# Shaping a minibinder against a putative bacterial endonuclease domain

The target is a bacterial protein containing a putative restriction endonuclease domain. The sequence used here may be only one domain of it.

Target sequence: MTGSARRRYSYAAYLELDETSNVKLEYLNGEIFAMAGGTPEHAALAMNIGIALAAVRDHGCHICSSDLRIRVLATGLAAYPDVTIVCGPIEREPASQTTITNPTIIVEVLSDSTQDYDRGAKVEHYRQIPSLRAALLVSHDRASIEAWRRGEDGSWSRSEHGRGAVLELPGIGVQLAVDEVYRGALTDAREWTLSRGDAGGRPDRPTGRSIRADPAARGRRGRAPSWCRSSTRRTTLPR

The site lies mainly near the target's amino terminus, where a short helix, strands and loops present a mixture of charged and nonpolar side chains. The binder is a 70-residue minibinder with three helices.

Starting design: MRGRAREELVESGRPITREDFEHELTLLLILLDELRDAFENDPGNAEFWAREVEEQIAFIERLIRVYANQ

Predicted structure:
């Protein structure tokens, strides 16, 4: 049984609609997806990531907020990552002066709706961007960063980093301290007693590593694009 | 910015066009797709999307009233 099919739109129609929409819209395969707003915790983590990476500005890079649209030319995905770093000259898509094609680092802050299963599809798109050196998946409910990093031989490696860890960003000469990303971000005793849901979901470990699901992540909004939640989505990640 | 564009449309005084309605109706259809998807795949967000749908309908109703008076 097929799920509900969405209407299909041209990319030009998407660009016009997204310009005036009150919510951000993403695009894939002719389909348009609306994005819910993030929680305060999500917004704070995204800002902390930009602060923790501030040194990239000394290396010819720009740090961009979630207001920057990217296009994955190889797959046709148009998306708004939570943080985008672009090093060197910005390359704009010919169809849009507000869309870039050459991000160097993409960071996504995960939410209840971006469970391990769903985020695998998004990383698969990002890994097809020739300029991309790293994709970072930042958990919203525990101090953990899943890093996909491209080595000098073009191969991708995947690793997880917890408190106290410092990870290198390939080709940029800058490190990311996990503790700086999470500085003041995770709720302490109040979160433990008032509890949001856990981050249930499936492992997204195509390389043989296991990511244990965090318990009870509930909430009205944590943003995954709905295109990541298709029941027909492939879960295979190249490695 | 995004929300400002909608208020500027209504408050600008320029005539509301058929293309304006088509644009807002298209967005409504997209929001309805998100609501349907939420019921099936993300029930914790269904109420959020239901409110977005309600707000979009209310905005379209405002456009209809402005159009009727121009």
């Amino acid at each position: 049984m097929t799920g509900s099919a969405r209407r299909r739109y041209s990319y030009a129609a998407y660009l016009e609609l997204d310009e005036t929409s009150n919510v951000k819209l993403e695009y894939l395969n002719g389909e348009i997806f609306a994005m819910a707003g993030g929680t305060p915790e999500h917004a704070a983590l995204a800002m902390n990531i930009g602060i923790a990476l501030a040194a990239v500005r000394d290396h010819g890079c720009h740090i961009c907020s979630s207001d920057l649209r990217i296009r994955v030319l190889a797959t046709g995905l148009a998306a708004y990552p939570d943080v985008t770093i672009v090093c060197g000259p910005i390359e704009r898509e010919p169809a849009s002066q507000t869309t870039i094609t050459n991000p160097t680092i993409i960071v996504e802050v995960l939410s209840d709706s971006t469970q391990d299963y769903d985020r695998g599809a998004k990383v698969e798109h990002y890994r097809q961007i020739p300029s991309l050196r790293a994709a970072l998946l930042v958990s919203h409910d525990r101090a953990s960063i899943e890093a996909w990093r491209r080595g000098e031989d073009g191969s991708w490696s995947r690793s997880e980093h917890g408190r106290g860890a410092v990870l290198e960003l390939p080709g940029i000469g800058v490190q990311l301290a996990v503790d700086e990303v999470y500085r003041g971000a995770l709720t302490d005793a109040r979160e433990w007693t008032l509890s949001r849901g856990d981050a249930g979901g499936r492992p997204d470990r195509p390389t043989g590593r296991s990511i244990r699901a965090d318990p009870a992540a509930r909430g009205r909004r944590g943003r995954a694009p709905s295109w990541c939640r298709s029941s027909t989505r492939r879960t295979t990640l190249p490695r | 910015m995004r929300g400002r564009a909608r208020e500027e449309l209504v408050e600008s005084g320029r005539p509301i066009t058929r293309e304006d309605f088509e644009h807002e109706l298209t967005l409504l259809l997209i929001l309805l797709d998100e609501l349907r998807d939420a019921f099936e795949n993300d029930p914790g967000n269904a109420e959020f999307w239901a409110r977005e749908v309600e707000e979009q309908i209310a905005f379209i109703e405002r456009l209809i009233r402005v159009y009727a008076n121009q």

Every structure and every effect on binding described here is computed, not measured. Each step makes replacements in the best design so far, the incumbent, and is judged against it.

## Leu27 to Thr and Asp42 to Ser

Binder Leu27 rests against target Ser21, and binder Asp42 forms a salt bridge with target Arg229. Do these replacements leave predicted binding intact?

No, they badly impair it. The variant has no reliable bound position. Lost nonpolar bulk or lost charge could be responsible.

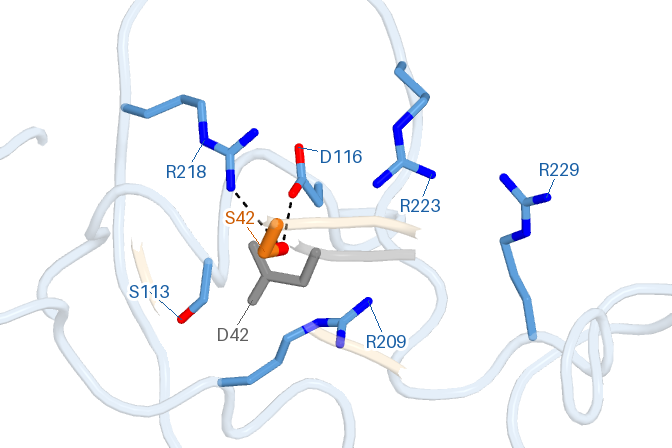
Asp42 to Ser near target Ser113 and Arg229, with the old side chain gray, the new one orange and target residues blue. Each close-up shows one of several predicted models, with close polar atoms joined by dashes; the description keeps to bonds found in a majority of the models.

## Arg2 to Ile and Leu29 to Tyr

Binder Arg2 pairs with target Asp18 and hydrogen bonds to Tyr80 and the nearby target backbone. Binder Leu29 touches target Arg7. Is the prediction a gain, a loss or a wash?

A large loss, with no convincing complex. Isoleucine has neither arginine's charge nor its side-chain hydrogen bond donors, a likely cause, though the tyrosine may contribute.

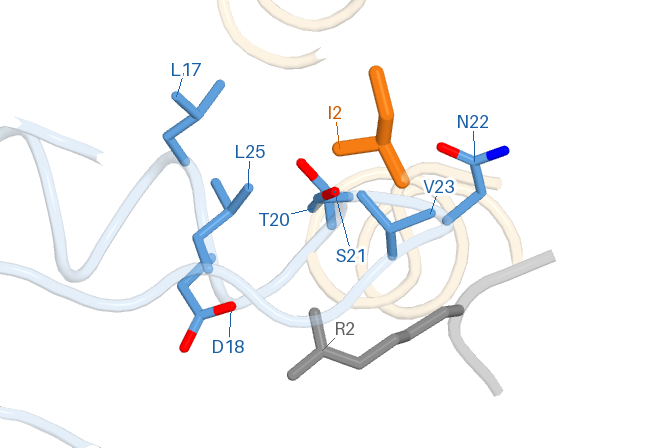
Arg2 to Ile beside target Asp18, Ser21 and Val23.

## Asp33 to Trp and Trp49 to Lys

Binder Asp33 lies against target Arg6, while binder Trp49 covers target Ala34, Met35 and Ala36. Do the replacements improve the modelled fit?

No, predicted binding worsens sharply, and the binder's placement becomes uncertain. The pair removes an acid beside an arginine and puts charge on a nonpolar patch, and either could be costly.

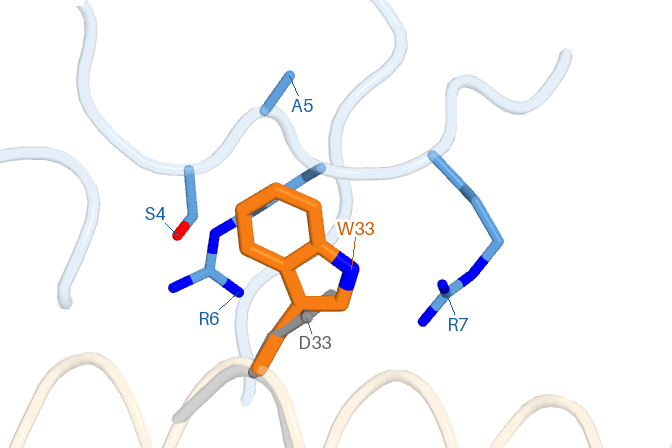
Asp33 to Trp beside target Arg6 and Arg7.

## Ile30 to Trp and Glu34 to Val

Binder Ile30 meets target Ile32. Binder Glu34 forms a salt bridge with target Arg6 and hydrogen bonds to target Ser226 and the Ala34 backbone. Is this pair expected to help, hinder or do neither?

It is a serious hindrance, leaving no trustworthy docking. Tryptophan may be too bulky, and valine cannot make glutamate's polar bonds.

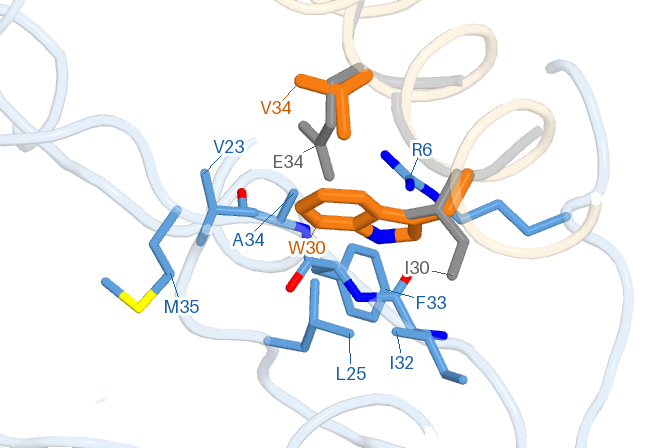
Ile30 to Trp and Glu34 to Val near target Arg6, Ile32 and Ala34.

## Asp33 to Phe and Asp37 to Tyr

Binder Asp33 touches target Arg6, and binder Asp37 pairs with target Arg229. Which way does predicted affinity move?

Steeply downward, with no settled arrangement. Aromatic rings can stack on arginine, but here they probably fail to make up for the lost negative charge.

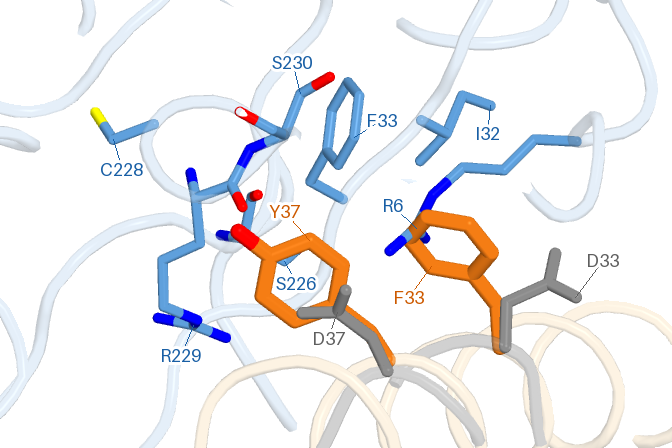
Asp33 to Phe and Asp37 to Tyr near target Arg6, Ser226 and Arg229.

## Ile30 to Pro and Asp42 to Lys

Binder Ile30 contacts target Ile32, and binder Asp42 pairs with target Arg229. Do these replacements hurt computed binding?

Yes, it suffers greatly, and no credible complex emerges. Proline may distort the second helix, while lysine brings positive charge toward an arginine.

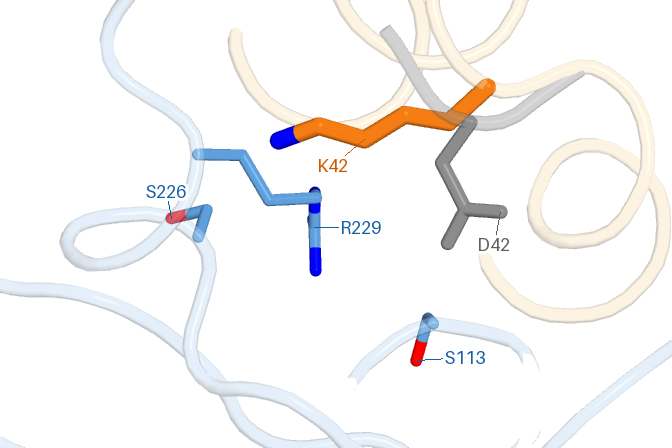
Asp42 to Lys near target Ser113, Ser226 and Arg229.

## Leu29 to Tyr and Gly44 to Gln

Binder Leu29 leans on target Arg7, while binder Gly44 only grazes target Arg220. Does predicted binding survive?

No, it is severely weakened, and the binder cannot be placed reliably. These modest contacts do not explain so large an effect.

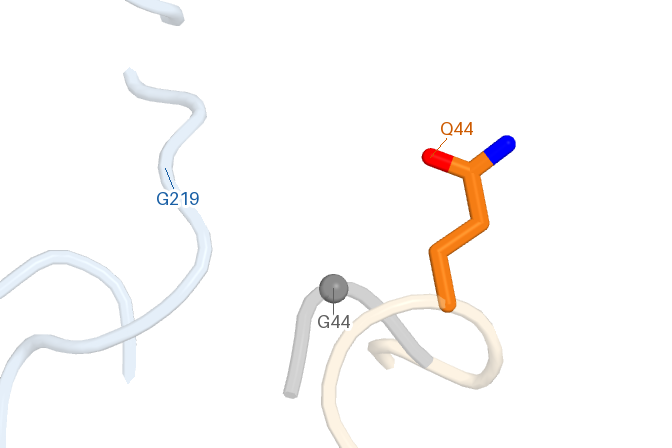
Gly44 to Gln near target Gly219.

## Arg6 to Pro and Phe48 to Tyr

The binder's own Arg6 touches target Asn22, and its Phe48 rests on target Ala36. Should we expect a gain, a loss or a wash?

A heavy predicted loss, without a dependable pose. Proline may disturb the first helix, although the added hydroxyl at position 48 is not ruled out.

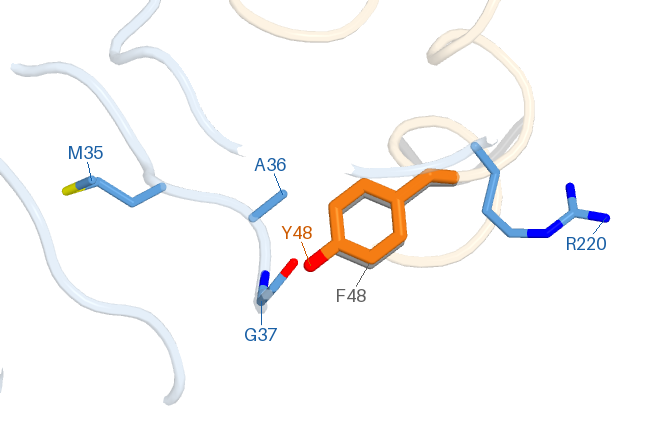
Phe48 to Tyr near target Met35, Ala36 and Gly37.

## Arg2 to Glu and Phe48 to His

Binder Arg2 bonds to target Asp18, Tyr80 and the neighboring backbone, and binder Phe48 contacts target Ala36. Does modelled complementarity improve?

No, predicted binding is far worse, and the docking is unresolved. Glutamate probably both loses arginine's bonds and repels target Asp18. The histidine's share is unknown.

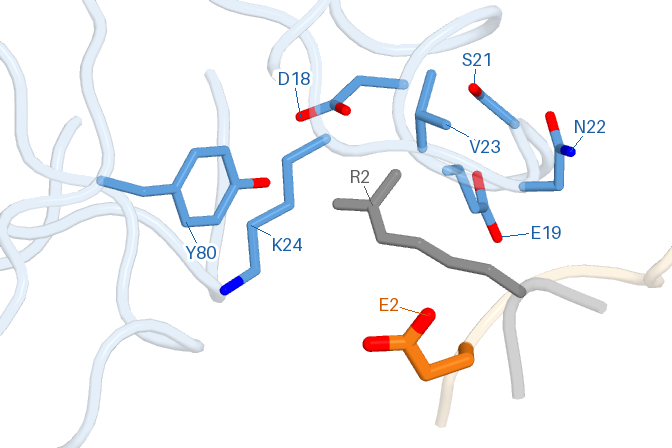
Arg2 to Glu near target Asp18, Lys24 and Tyr80.

## Leu29 to Phe and Glu34 to Leu

Binder Leu29 touches target Arg7, and binder Glu34 links target Arg6, Ala34 and Ser226. What is the predicted verdict: help, hindrance or neither?

A major hindrance, again with no firm placement. Leucine gives up glutamate's polar links, and a ring may fit poorly at position 29. The starting design remains the incumbent.

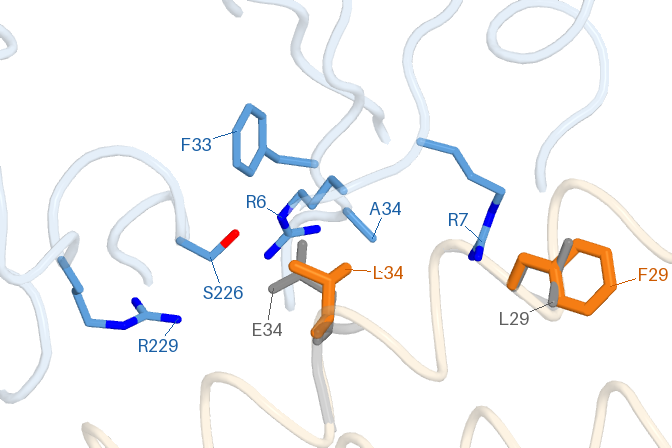
Leu29 to Phe and Glu34 to Leu near target Arg6, Arg7 and Ala34.

## His23 to Ile and Asn41 to Asp

Binder His23 touches target Leu17 and hydrogen bonds to target Thr20. Binder Asn41 just brushes target Arg229. In which direction does predicted affinity shift?

Upward, and both replacements enter the new incumbent. Ile23 packs against target Glu16 and Thr20, while Asp41 makes no lasting contact. Binder Thr26 and Leu27 now reach target Leu17, and binder Arg6 reaches target Thr20.

Isoleucine may let the binder sit more snugly on the target helix, though Asp41 could also help through longer-range attraction to this arginine-rich target.

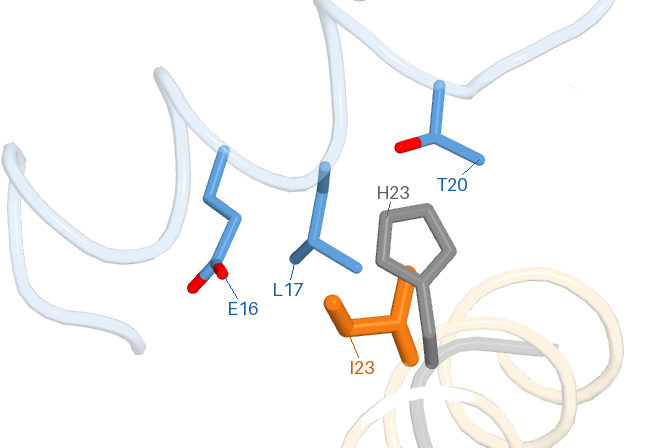
His23 to Ile beside target Glu16, Leu17 and Thr20.

## Leu31 to Ile and Phe48 to Ile

Binder Leu31 lightly touches target Val23 and Ala34, and binder Phe48 sits on target Ala36. Does this pair harm predicted binding?

No, it is essentially neutral, and the incumbent stays. Neither isoleucine keeps a steady target contact. The binder shifts, its Glu34 meeting target Phe33 as its Arg6 leaves target Thr20. The ring at position 48 appears dispensable in this setting.

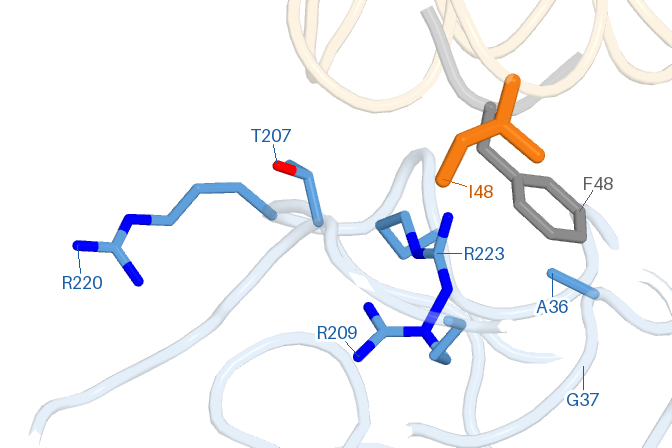
Phe48 to Ile near target Ala36 and Gly37.

## Ile23 to Thr and Ala38 to His

Binder Ile23 lies against target Glu16 and Thr20, while binder Ala38 scarcely reaches target Arg229. Is predicted binding preserved?

No, it falls a long way, and no clear bound arrangement remains. Threonine may offer too little nonpolar surface, or histidine may crowd position 38.

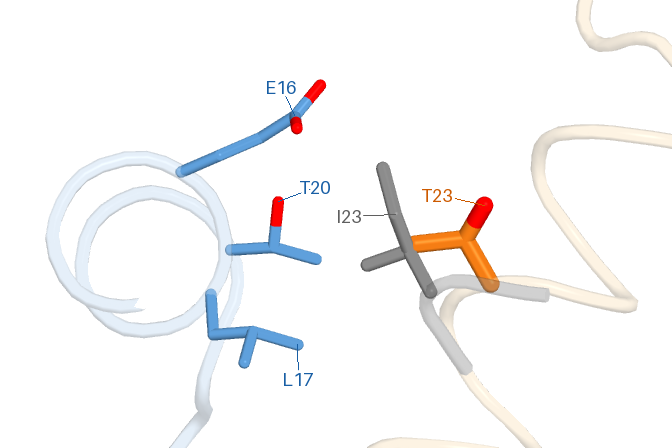
Ile23 to Thr beside target Glu16, Leu17 and Thr20.

## Thr26 to Val and Glu34 to Asp

Binder Thr26 contacts target Tyr9 and Leu17. Binder Glu34 now pairs with target Arg6 and Arg229 and hydrogen bonds to target Ser226 and the Ala34 backbone. Is the computed result a gain, a loss or a wash?

A large loss. Val26 keeps threonine's contacts. Asp34 holds target Arg6 and Ala34 but loses Ser226 and Arg229, and binder Asp37 also loses its salt bridge to target Arg229. The shorter acid may lack reach, though losing the hydroxyl at position 26 could matter too.

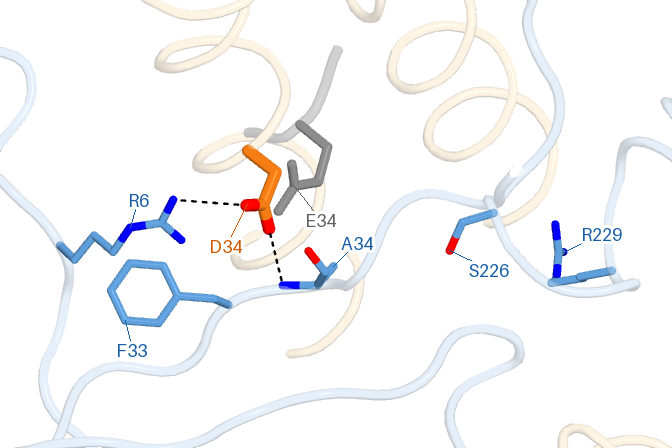
Glu34 to Asp near target Arg6, Ala34, Ser226 and Arg229.

## Thr26 to Asn and Asn45 to His

Binder Thr26 rests on target Tyr9 and Leu17. Binder Asn45 has only glancing contact with target Ala36, Ser113, Arg220 and Arg221. Do the replacements improve the modelled interface?

Yes, predicted binding improves, and both are carried into the new incumbent. Asn26 keeps the packing and adds a hydrogen bond to target Tyr9, while His45 settles on target Ala36.

The binder shifts, bringing its Ile30 against target Tyr9 and Leu25. Binder Glu19 leaves the like-charged target Glu16, though binder Asp33 loses a salt bridge with target Arg7. The new bond and broader packing plausibly outweigh that cost, but neither replacement can be credited alone.

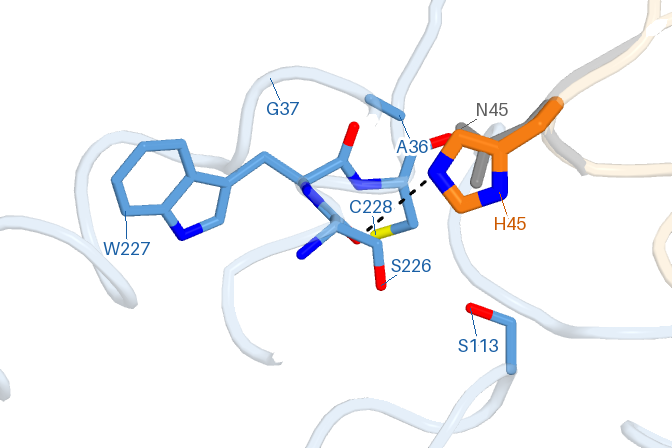
Asn45 to His near target Ala36, Gly37 and Ser113.

## Met1 to Asp and Arg6 to Asn

Binder Met1 skims target Asp67. Binder Arg6 touches target Thr20 and hydrogen bonds to target Asn22. Are these replacements predicted to help, hinder or make no difference?

They hinder greatly, leaving the binder's position in doubt. Asparagine may be too short to preserve arginine's contacts, and the new aspartate could repel target Asp67.

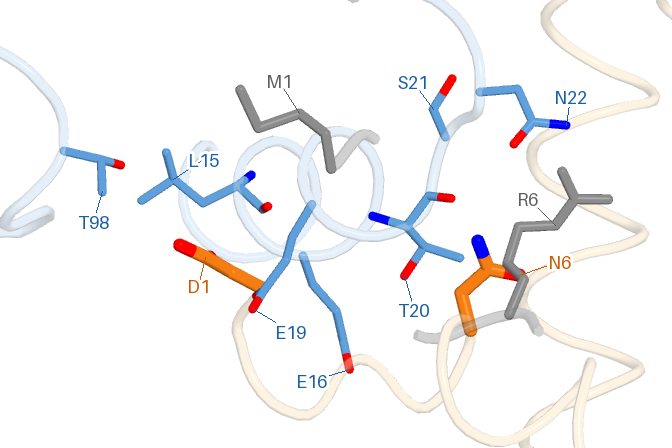
Met1 to Asp and Arg6 to Asn near target Glu19, Thr20 and Asn22.

## Asp33 to Phe and Asp42 to Ser

Binder Asp33 still touches target Arg6, whereas binder Asp42 now only brushes target Ser113. Where does predicted affinity go?

Far down, with no persuasive complex. Because Asp42 has so little direct contact, suspicion falls on position 33, where every aromatic tried accompanies a large loss. Reduced negative charge overall may also contribute.

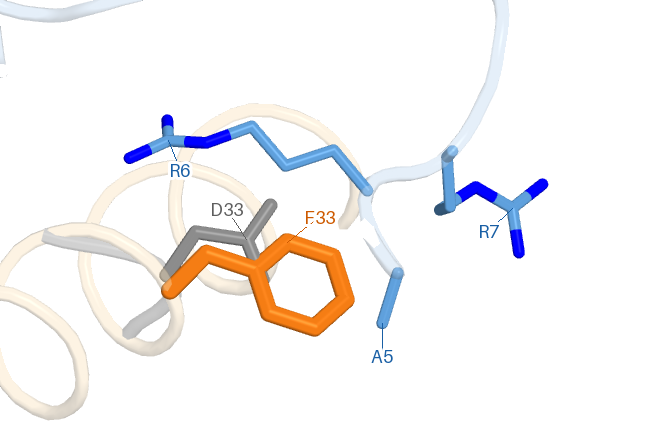
Asp33 to Phe beside target Ala5, Arg6 and Arg7.

## Arg2 to His and Glu34 to Leu

Binder Arg2 pairs with target Asp18 and hydrogen bonds to target Tyr80 and the backbone of Asp18 and Val23. Binder Glu34 pairs with target Arg6, touches target Phe33 and bonds to the target's Ala34 backbone. Does modelled binding suffer?

Yes, severely. His2 still hydrogen bonds to target Asp18 and Tyr80 but loses the salt bridge and the Val23 bond. Leu34 touches only target Phe33.

As the binder shifts, its Asn26 loses the bond to target Tyr9 and contact with Leu17, and its Ile30 leaves target Leu25. Binder Phe48 and Glu52 newly touch target Gly37 and Val23, respectively, which apparently cannot make up for the lost anchors.

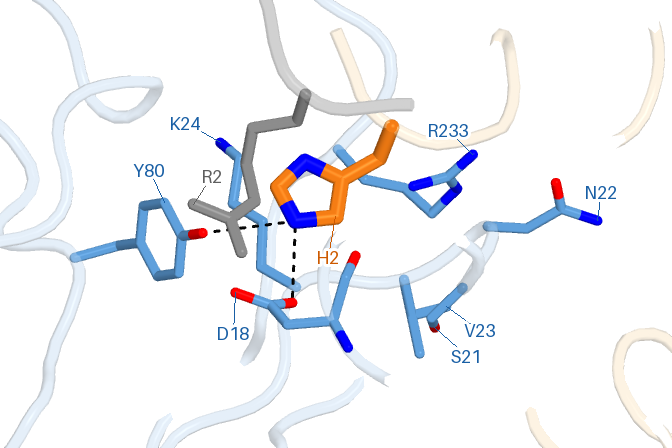
Arg2 to His near target Asp18, Val23, Lys24 and Tyr80.

## What the target asks of a binder

The best design carries His23 to Ile, Thr26 to Asn, Asn41 to Asp and Asn45 to His. It is predicted to bind far better than the start, and its interface is modelled with confidence.

Final design: MRGRAREELVESGRPITREDFEIELNLLLILLDELRDAFEDDPGHAEFWAREVEEQIAFIERLIRVYANQ

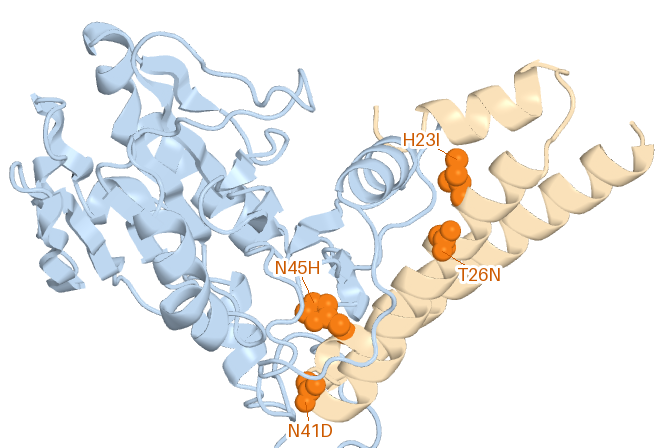
The final complex, with the target pale blue, the binder pale orange and the side chains that differ from the start shown as orange spheres.

Because every replacement comes with a partner, the preferences at single positions are inferences. The predictions favor long, charged anchors: binder Arg2 for target Asp18, Tyr80 and the nearby backbone, and binder Glu34 for target Arg6 and the Ala34 backbone. Binder Asp33 and Asp37 add negative charge around that same target arginine, while binder Arg6 reaches target Thr20 and Asn22.

Along the binder's second helix, they favor aliphatic side chains at positions 23, 27 and 30, facing the target's helix around Leu17 and Thr20 and its strand residues Leu25 and Ile32. Position 26 suits an amide that can hydrogen bond to target Tyr9. From the third helix, binder His45 and Trp49 cover the target's Ala34 to Ala36 stretch, where the ring of binder Phe48 seems optional.

The predictions argue against shortening or neutralizing the anchors, putting proline in the helices, placing aromatic rings at binder positions 29, 30, 33 or 37, and stripping acids from the face that meets the target's arginines.